Client: The target is rubrerythrin from Eubacteriales: MDAYDCLERAWLNAQETVRDYEMYSKRIKEGEVSQVFKKFAEDTGMQASKFRELIIKYKDEPIHPDSAINPNGENLASH

The starting minibinder is: MTLKEILRDGLEFLRELEEPFKGDYDKAFLASAFRAFVYAQMGGYNEEEVEEIIEKIVESEDLEEIEKKVEEVEEQ

Modelled complex:
């Protein structure tokens, strides 16, 4: 529960940050500063991608995010 | 969400950004904004594959061309 809430809040915040940084990059006349915001908007988008991936992964799973023992692991543990 | 739906959301994001600028945008701004927002939603997709599609779309001159390319993406 708390993990899902943190991920969702972080993902939504990252989306708003992308919006803000793109707006700043467009409005700022100083080319070096504008370019930093443009780059950081893209970096933030990639961070949000990771949060989104985790949100999708845990949306329908039980509270065992990394299953300490796989239920059918004996079939895969031949190594 | 399908990749095509994510790309459509990226286009809608550009349209929301365009309104404060009233069409006063350039190619570099469109490319950066589209890329950043699609990345924000692409979790679970192969990054190299998505980047190839994004690169083709952002080579566009305006939003109309971007829309056309987004609608041409094969839905899987």
């Amino acid at each position: 529960m708390d993990a899902y809430d943190c991920l969702e809040r972080a993902w939504l915040n990252a989306q708003e940050t992308v919006r803000d940084y793109e707006m700043y990059s467009k409005r700022i006349k100083e080319g070096e500063v504008s370019q930093v915001f443009k780059k950081f908007a893209e970096d933030t988008g990639m961070q949000a991608s990771k949060f989104r991936e985790l949100i999708i992964k845990y949306k329908d799973e039980p509270i065992h995010p990394d299953s300490a023992i796989n239920p059918n692991g004996e079939n895969l543990a031949s190594h | 969400m399908t990749l095509k739906e994510i790309l459509r959301d990226g286009l809608e994001f550009l349209r929301e950004l365009e309104e404060p600028f009233k069409g006063d945008y350039d190619k570099a701004f469109l490319a950066s904004a589209f890329r950043a927002f699609v990345y924000a939603q692409m979790g679970g997709y192969n990054e190299e594959e998505v980047e190839e599609i994004i690169e083709k779309i952002v080579e566009s001159e305006d939003l109309e061309e971007i829309e056309k390319k987004v609608e041409e993406v094969e839905e899987q």

Consultant: All structures and binding effects here are computed, and would take experiments to confirm.

Client: What does p.Glu16Trp do in the binder's first helix?

Consultant: It is predicted to diminish binding. Glu16 forms a salt bridge with target Arg19, which an uncharged indole cannot keep. The variant has no reliable pose, so that explanation is an inference.

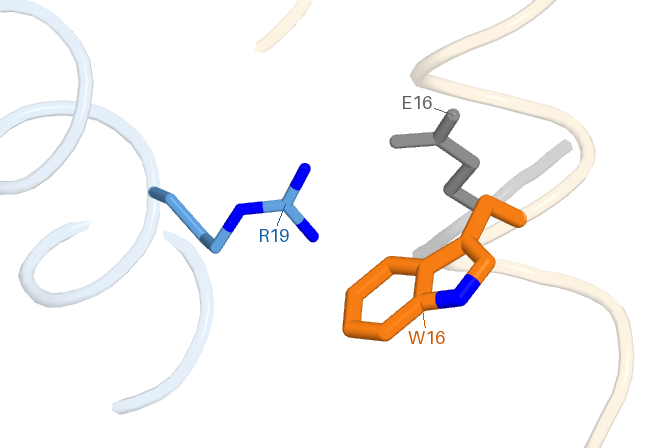
The p.Glu16Trp variant is overlaid on the earlier pose, with the old side chain gray, the new one orange and target Arg19 blue. Here and below, any dashes link polar atoms that lie close in one sampled model; the description keeps to bonds found in a majority of the models.

Client: And p.Thr2Ser with p.Phe21Leu?

Consultant: The pair underperforms in silico. Loop residue Thr2 has no stable target contact, while Phe21 in helix 1 rests against target Met23, Lys26 and Arg27. The new contacts are uncertain, and neither replacement can be blamed alone.

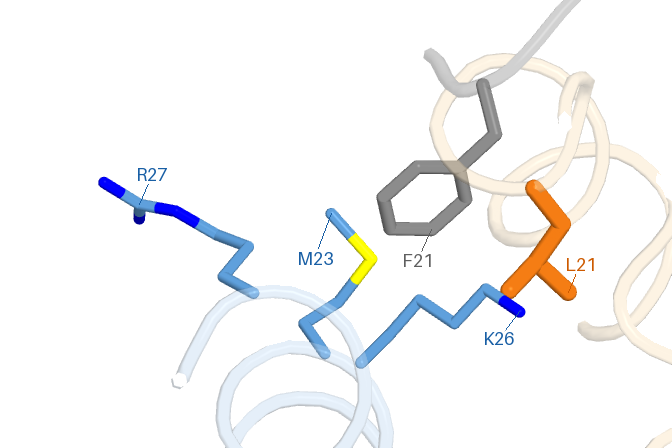
Here p.Phe21Leu appears with target Met23, Lys26 and Arg27.

Client: How about p.Asp26Asn with p.Ala33Val?

Consultant: Predicted affinity falls. Asp26, in the loop, grazes target Lys26, and Ala33 in helix 2 lies against target Glu22. Lost charge or added bulk could be responsible, but no dependable pose distinguishes them.

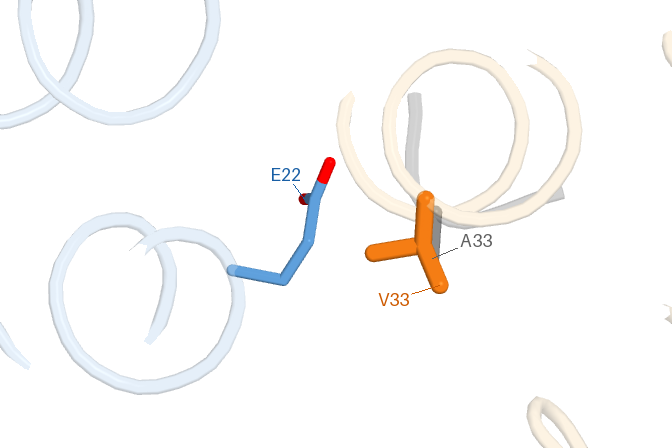
An overlay on the earlier pose shows p.Ala33Val beside target Glu22.

Client: What happens with p.Glu16Asp?

Consultant: It underperforms in silico, and its placement is unclear. Aspartate keeps the charge but is one carbon shorter, so it may reach target Arg19 less easily.

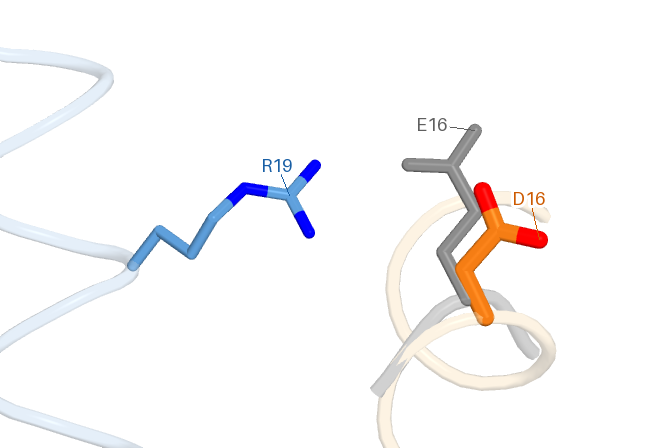
Target Arg19 is drawn with p.Glu16Asp, overlaid on the earlier pose.

Client: And p.Tyr39Arg, in helix 2?

Consultant: Predicted affinity falls, with no settled pose. Tyr39 covers target Gly45 and Met46, a nonpolar patch that probably suits a ring better than a charged group.

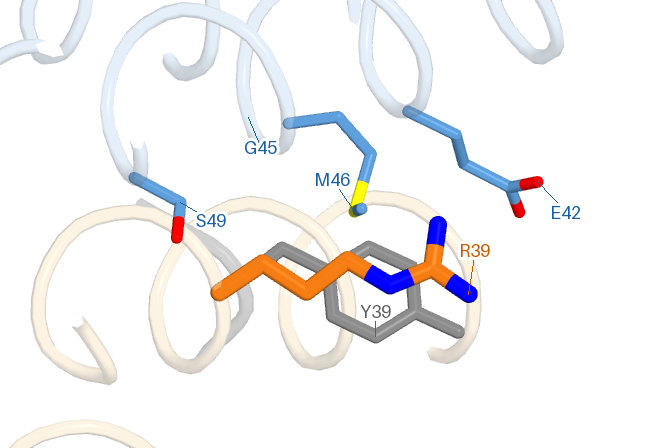
Overlaid on the earlier pose, p.Tyr39Arg appears with target Glu42, Gly45, Met46 and Ser49.

Client: What about its neighbour, p.Ala40Arg?

Consultant: This is predicted to diminish binding. The backbone of Ala40 hydrogen-bonds to target Trp11 and to the backbone of target Gly45. Such a close approach may leave little room for arginine, whose position is unresolved.

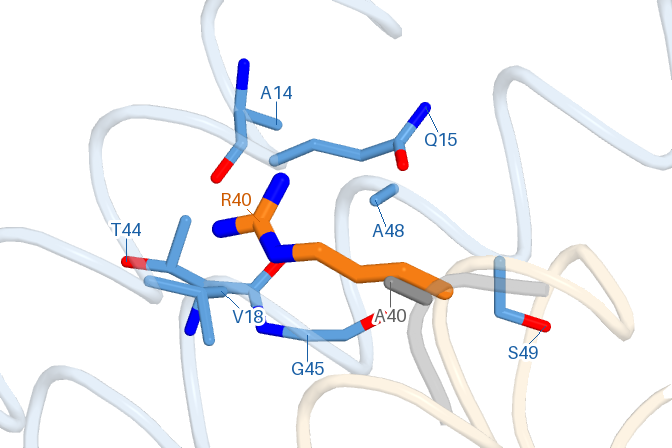
The p.Ala40Arg variant is laid onto the earlier pose near target Gln15, Val18, Gly45 and Ala48.

Client: How does p.Ser32Asn fare in the same helix?

Consultant: It underperforms in silico. Ser32 hydrogen-bonds to target Glu22 and Glu42 and touches target Lys38. A longer amide may not fit where that hydroxyl does, though no trustworthy pose shows this.

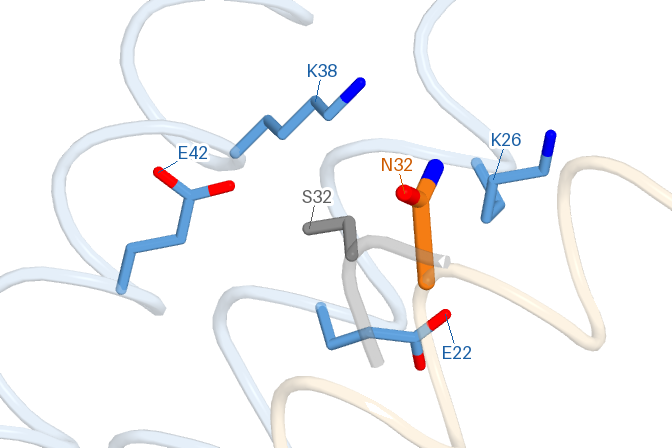
Target Glu22, Lys26, Lys38 and Glu42 accompany p.Ser32Asn.

Client: And p.Arg35Val, a turn further along?

Consultant: Predicted affinity falls. Arg35 lies along target Glu42 and forms a salt bridge with it. The variant's pose is uncertain, but valine lacks both the charge and the reach.

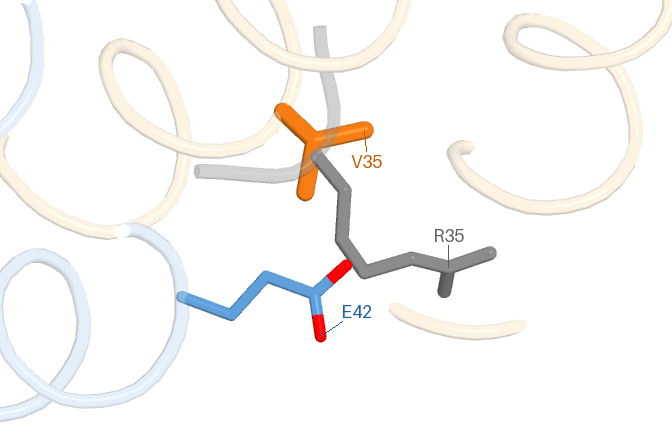
This view shows p.Arg35Val with target Glu42.

Client: What does p.Ala28Glu do, early in helix 2?

Consultant: It is predicted to boost binding greatly, giving the best design so far. Alanine scarcely reaches target Lys38, whereas glutamate forms a salt bridge with it, plausibly anchoring this end of the helix. Binder Ser32 gains a hydrogen bond to that lysine's backbone, and binder Phe37 settles against target Val18 and Arg19, although binder Phe13 loses its packing on that arginine.

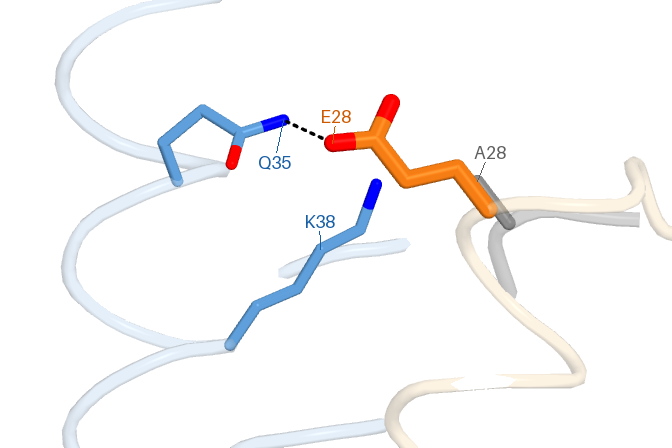
Here p.Ala28Glu appears with target Gln35 and Lys38.

Client: With Glu28 carried forward, what about p.Ser32Thr?

Consultant: Predicted affinity falls sharply, and no reliable pose emerges. Threonine keeps the hydroxyl, but its extra methyl may crowd serine's hydrogen-bond network with target Glu22, Glu42 and the Lys38 backbone.

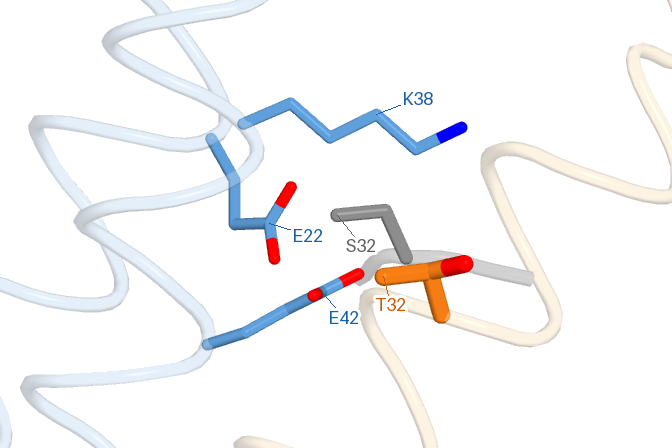
Target Glu22, Lys38 and Glu42 are drawn around p.Ser32Thr.

Client: And p.Phe29His, also in helix 2?

Consultant: It underperforms in silico. Phenylalanine lies against target Glu22 and Lys26. Histidine keeps the Lys26 contact, touches target Lys38 and hydrogen-bonds to target Ser25, but leaves Glu22. Binder Gly43 also loses its backbone hydrogen bond to target Ser49. The new contacts apparently do not repay these losses.

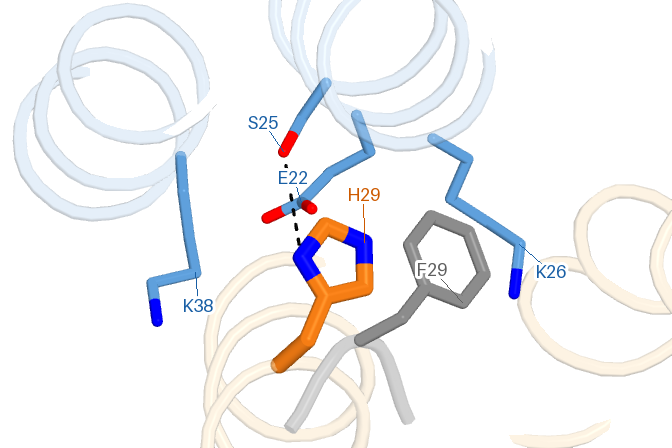
This view shows p.Phe29His with target Glu22, Ser25, Lys26 and Lys38.

Client: What comes of p.Leu17Arg in helix 1?

Consultant: It is predicted to diminish binding severely. Leu17 makes a hydrophobic contact with target Met23. Arginine cannot be placed with confidence, but would probably bring positive charge near target Arg19 and Lys26.

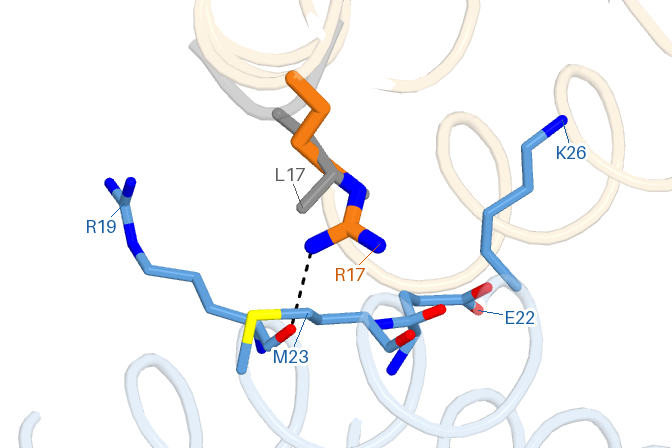
Target Arg19, Glu22, Met23 and Lys26 accompany p.Leu17Arg.

Client: And p.Ser32Ala?

Consultant: Predicted affinity falls steeply, leaving no clear pose. Alanine has no hydroxyl for target Glu22 and Glu42. Taken with asparagine and threonine, this suggests the site needs both small size and a hydrogen-bond donor.

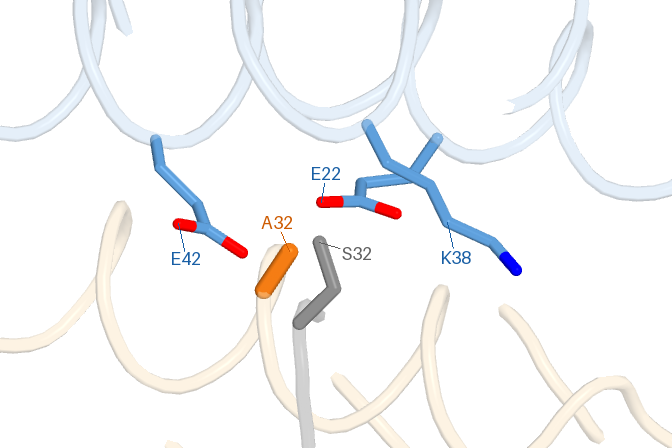
An overlay on the earlier pose shows p.Ser32Ala with target Glu22, Lys38 and Glu42.

Client: How does the trial combining p.Phe13Val and p.Tyr39Arg go?

Consultant: It underperforms by a wide margin in silico. In helix 1, Phe13 only brushes target Gln15, and valine only brushes target Arg19. Arg39 still covers target Gly45 and Met46, and its backbone bonds to target Ser49. Salt bridges appear elsewhere, but binder Ser32 and Gly43 each lose a hydrogen bond, and binder Ala36 leaves target Ala41. Helix 2 may sit less snugly, though the replacements' shares are unclear.

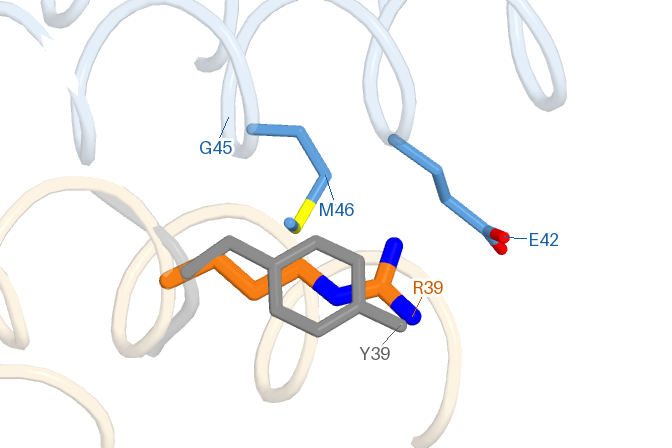
Here p.Tyr39Arg appears with target Glu42, Gly45 and Met46.

Client: What about p.Phe21Leu with p.Tyr25Val?

Consultant: Predicted affinity rises, making this the best design so far. Leucine keeps the ring's contacts with target Met23 and Lys26, while loop position 25 skims that lysine before and after. Binder Asp24 gains a salt bridge to it, and binder Phe13 takes over target Val18 and Arg19 from binder Phe37, while binder Gly43 loses its bond to target Ser49. These shifts may explain the gain, but neither replacement earns the credit alone.

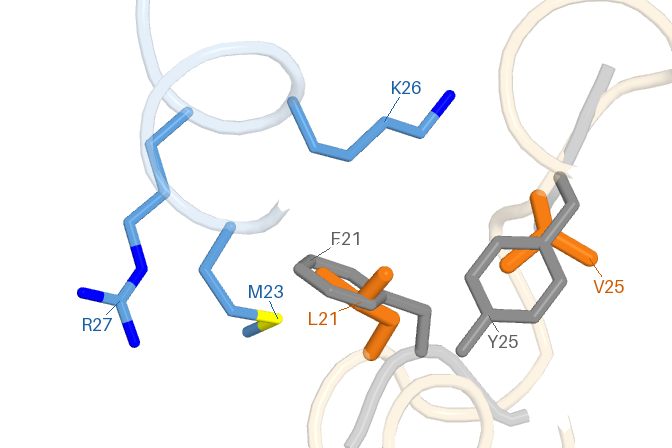
Both p.Phe21Leu and p.Tyr25Val are shown with target Met23, Lys26 and Arg27.

Client: Keeping both, what does p.Gly43Asn do in the loop after helix 2?

Consultant: It is predicted to diminish binding greatly. Gly43 lightly touches target Ser49, Arg52, Glu53 and Ile56. A side chain might crowd them or strain the turn, but the variant's pose is unresolved.

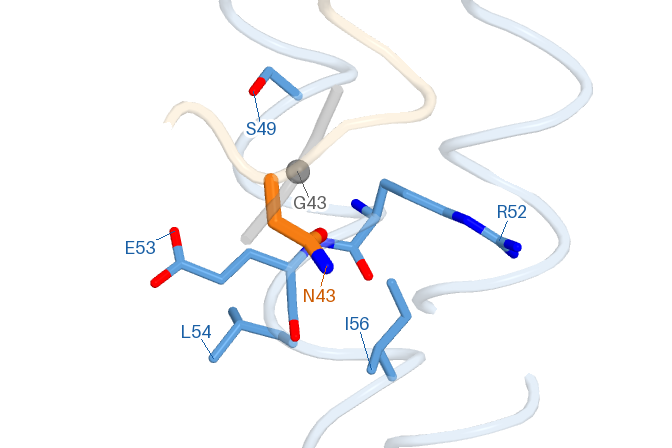
Laid onto the earlier pose, p.Gly43Asn appears with target Ser49, Arg52, Glu53 and Ile56.

Client: And p.Ala36Tyr, within helix 2?

Consultant: Predicted affinity falls sharply. Alanine nestles against target Ala41 and Glu42, whereas tyrosine lies on target Glu42 and Met46. Its bulk may shift the binder, since Phe13 leaves target Val18, Asp24 loses its salt bridge to target Lys26, and Glu28 loses a hydrogen bond to target Gln35.

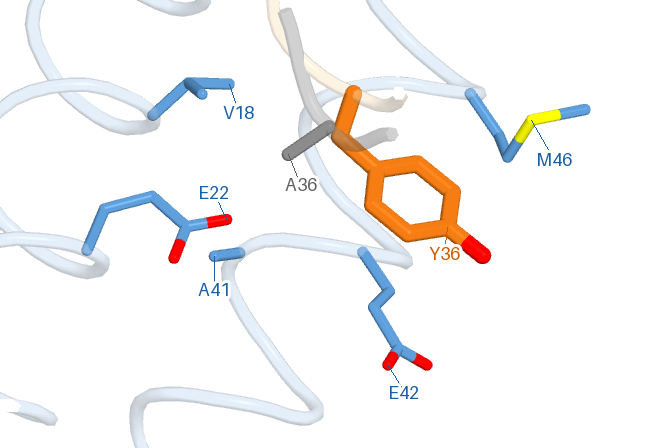
Target Val18, Glu22, Ala41, Glu42 and Met46 are drawn around p.Ala36Tyr.

Client: What about p.Val25Trp with p.Arg35His?

Consultant: Together they underperform heavily in silico. Val25 hardly meets target Lys26, while Arg35 rests on target Glu42. Bulk in the loop or a shorter, mostly neutral residue beside that acid could matter, but no reliable pose settles it.

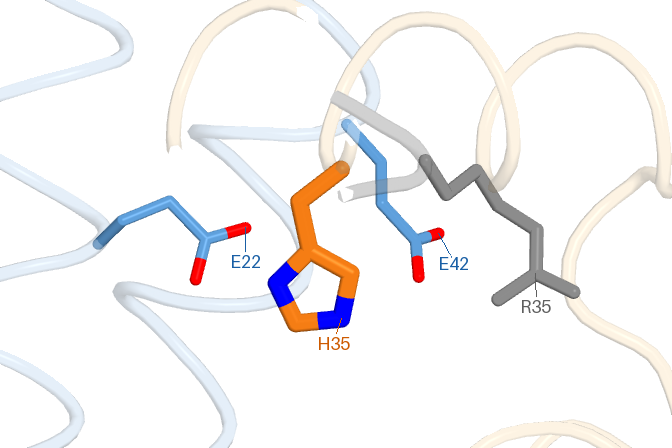
This view shows p.Arg35His with target Glu22 and Glu42.

Client: And p.Phe37Gln in helix 2?

Consultant: It outperforms the best design so far in silico and is kept. Phenylalanine merely leans on target Gln15, whereas glutamine hydrogen-bonds to it, probably a better match for a polar amide. Binder Ala36 also gains contact with target Val18.

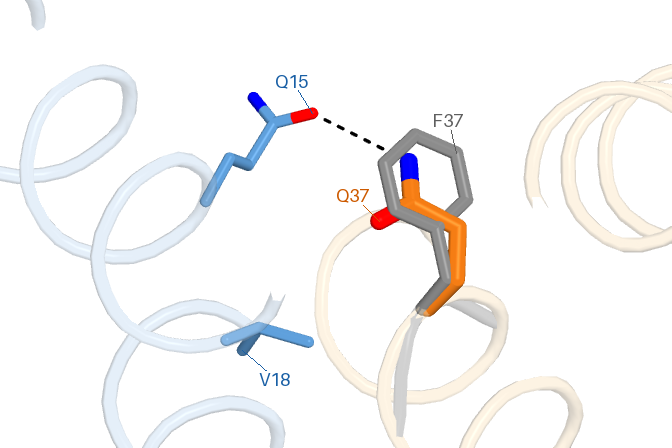
Here p.Phe37Gln appears with target Gln15 and Val18.

Client: Which design is best overall?

Consultant: The one carrying p.Phe21Leu, p.Tyr25Val, p.Ala28Glu and p.Phe37Gln, with predicted affinity far above the start: MTLKEILRDGLEFLRELEEPLKGDVDKEFLASAFRAQVYAQMGGYNEEEVEEIIEKIVESEDLEEIEKKVEEVEEQ

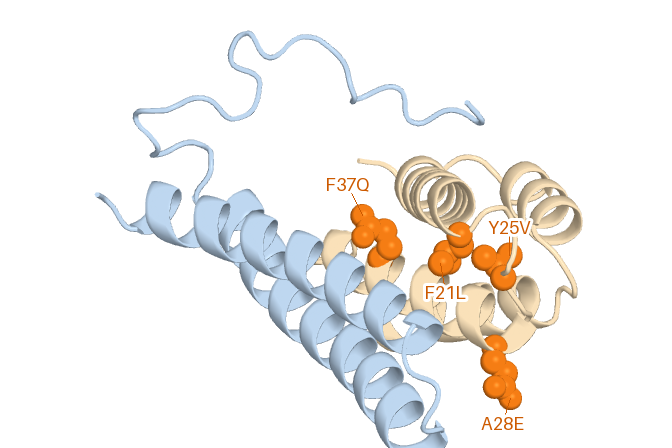
The final complex shows the target in pale blue and the binder in pale orange, with side chains that differ from the start as orange spheres.

Client: What does this target want from a binder?

Consultant: The predictions favor acids facing its basic residues: Glu28 for target Lys38, the clearest single gain, Glu16 for target Arg19, and Asp24 and Asp26 for target Lys26. They favor Ser32 between target Glu22 and Glu42, a long Arg35 alongside the latter, and Gln37 opposite target Gln15. Nonpolar packing comes from Leu17 and Leu21 on target Met23, Phe13 on target Val18 and Arg19, Phe29 on target Glu22 and Lys26, and Tyr39 over target Gly45 and Met46.

They also favor keeping binder Ala36, Ala40 and Gly43 small. They disfavor bulk at those close approaches, arginine in place of Leu17 or Tyr39, histidine at 29, a shorter acid at 16, and even conservative replacements of Ser32.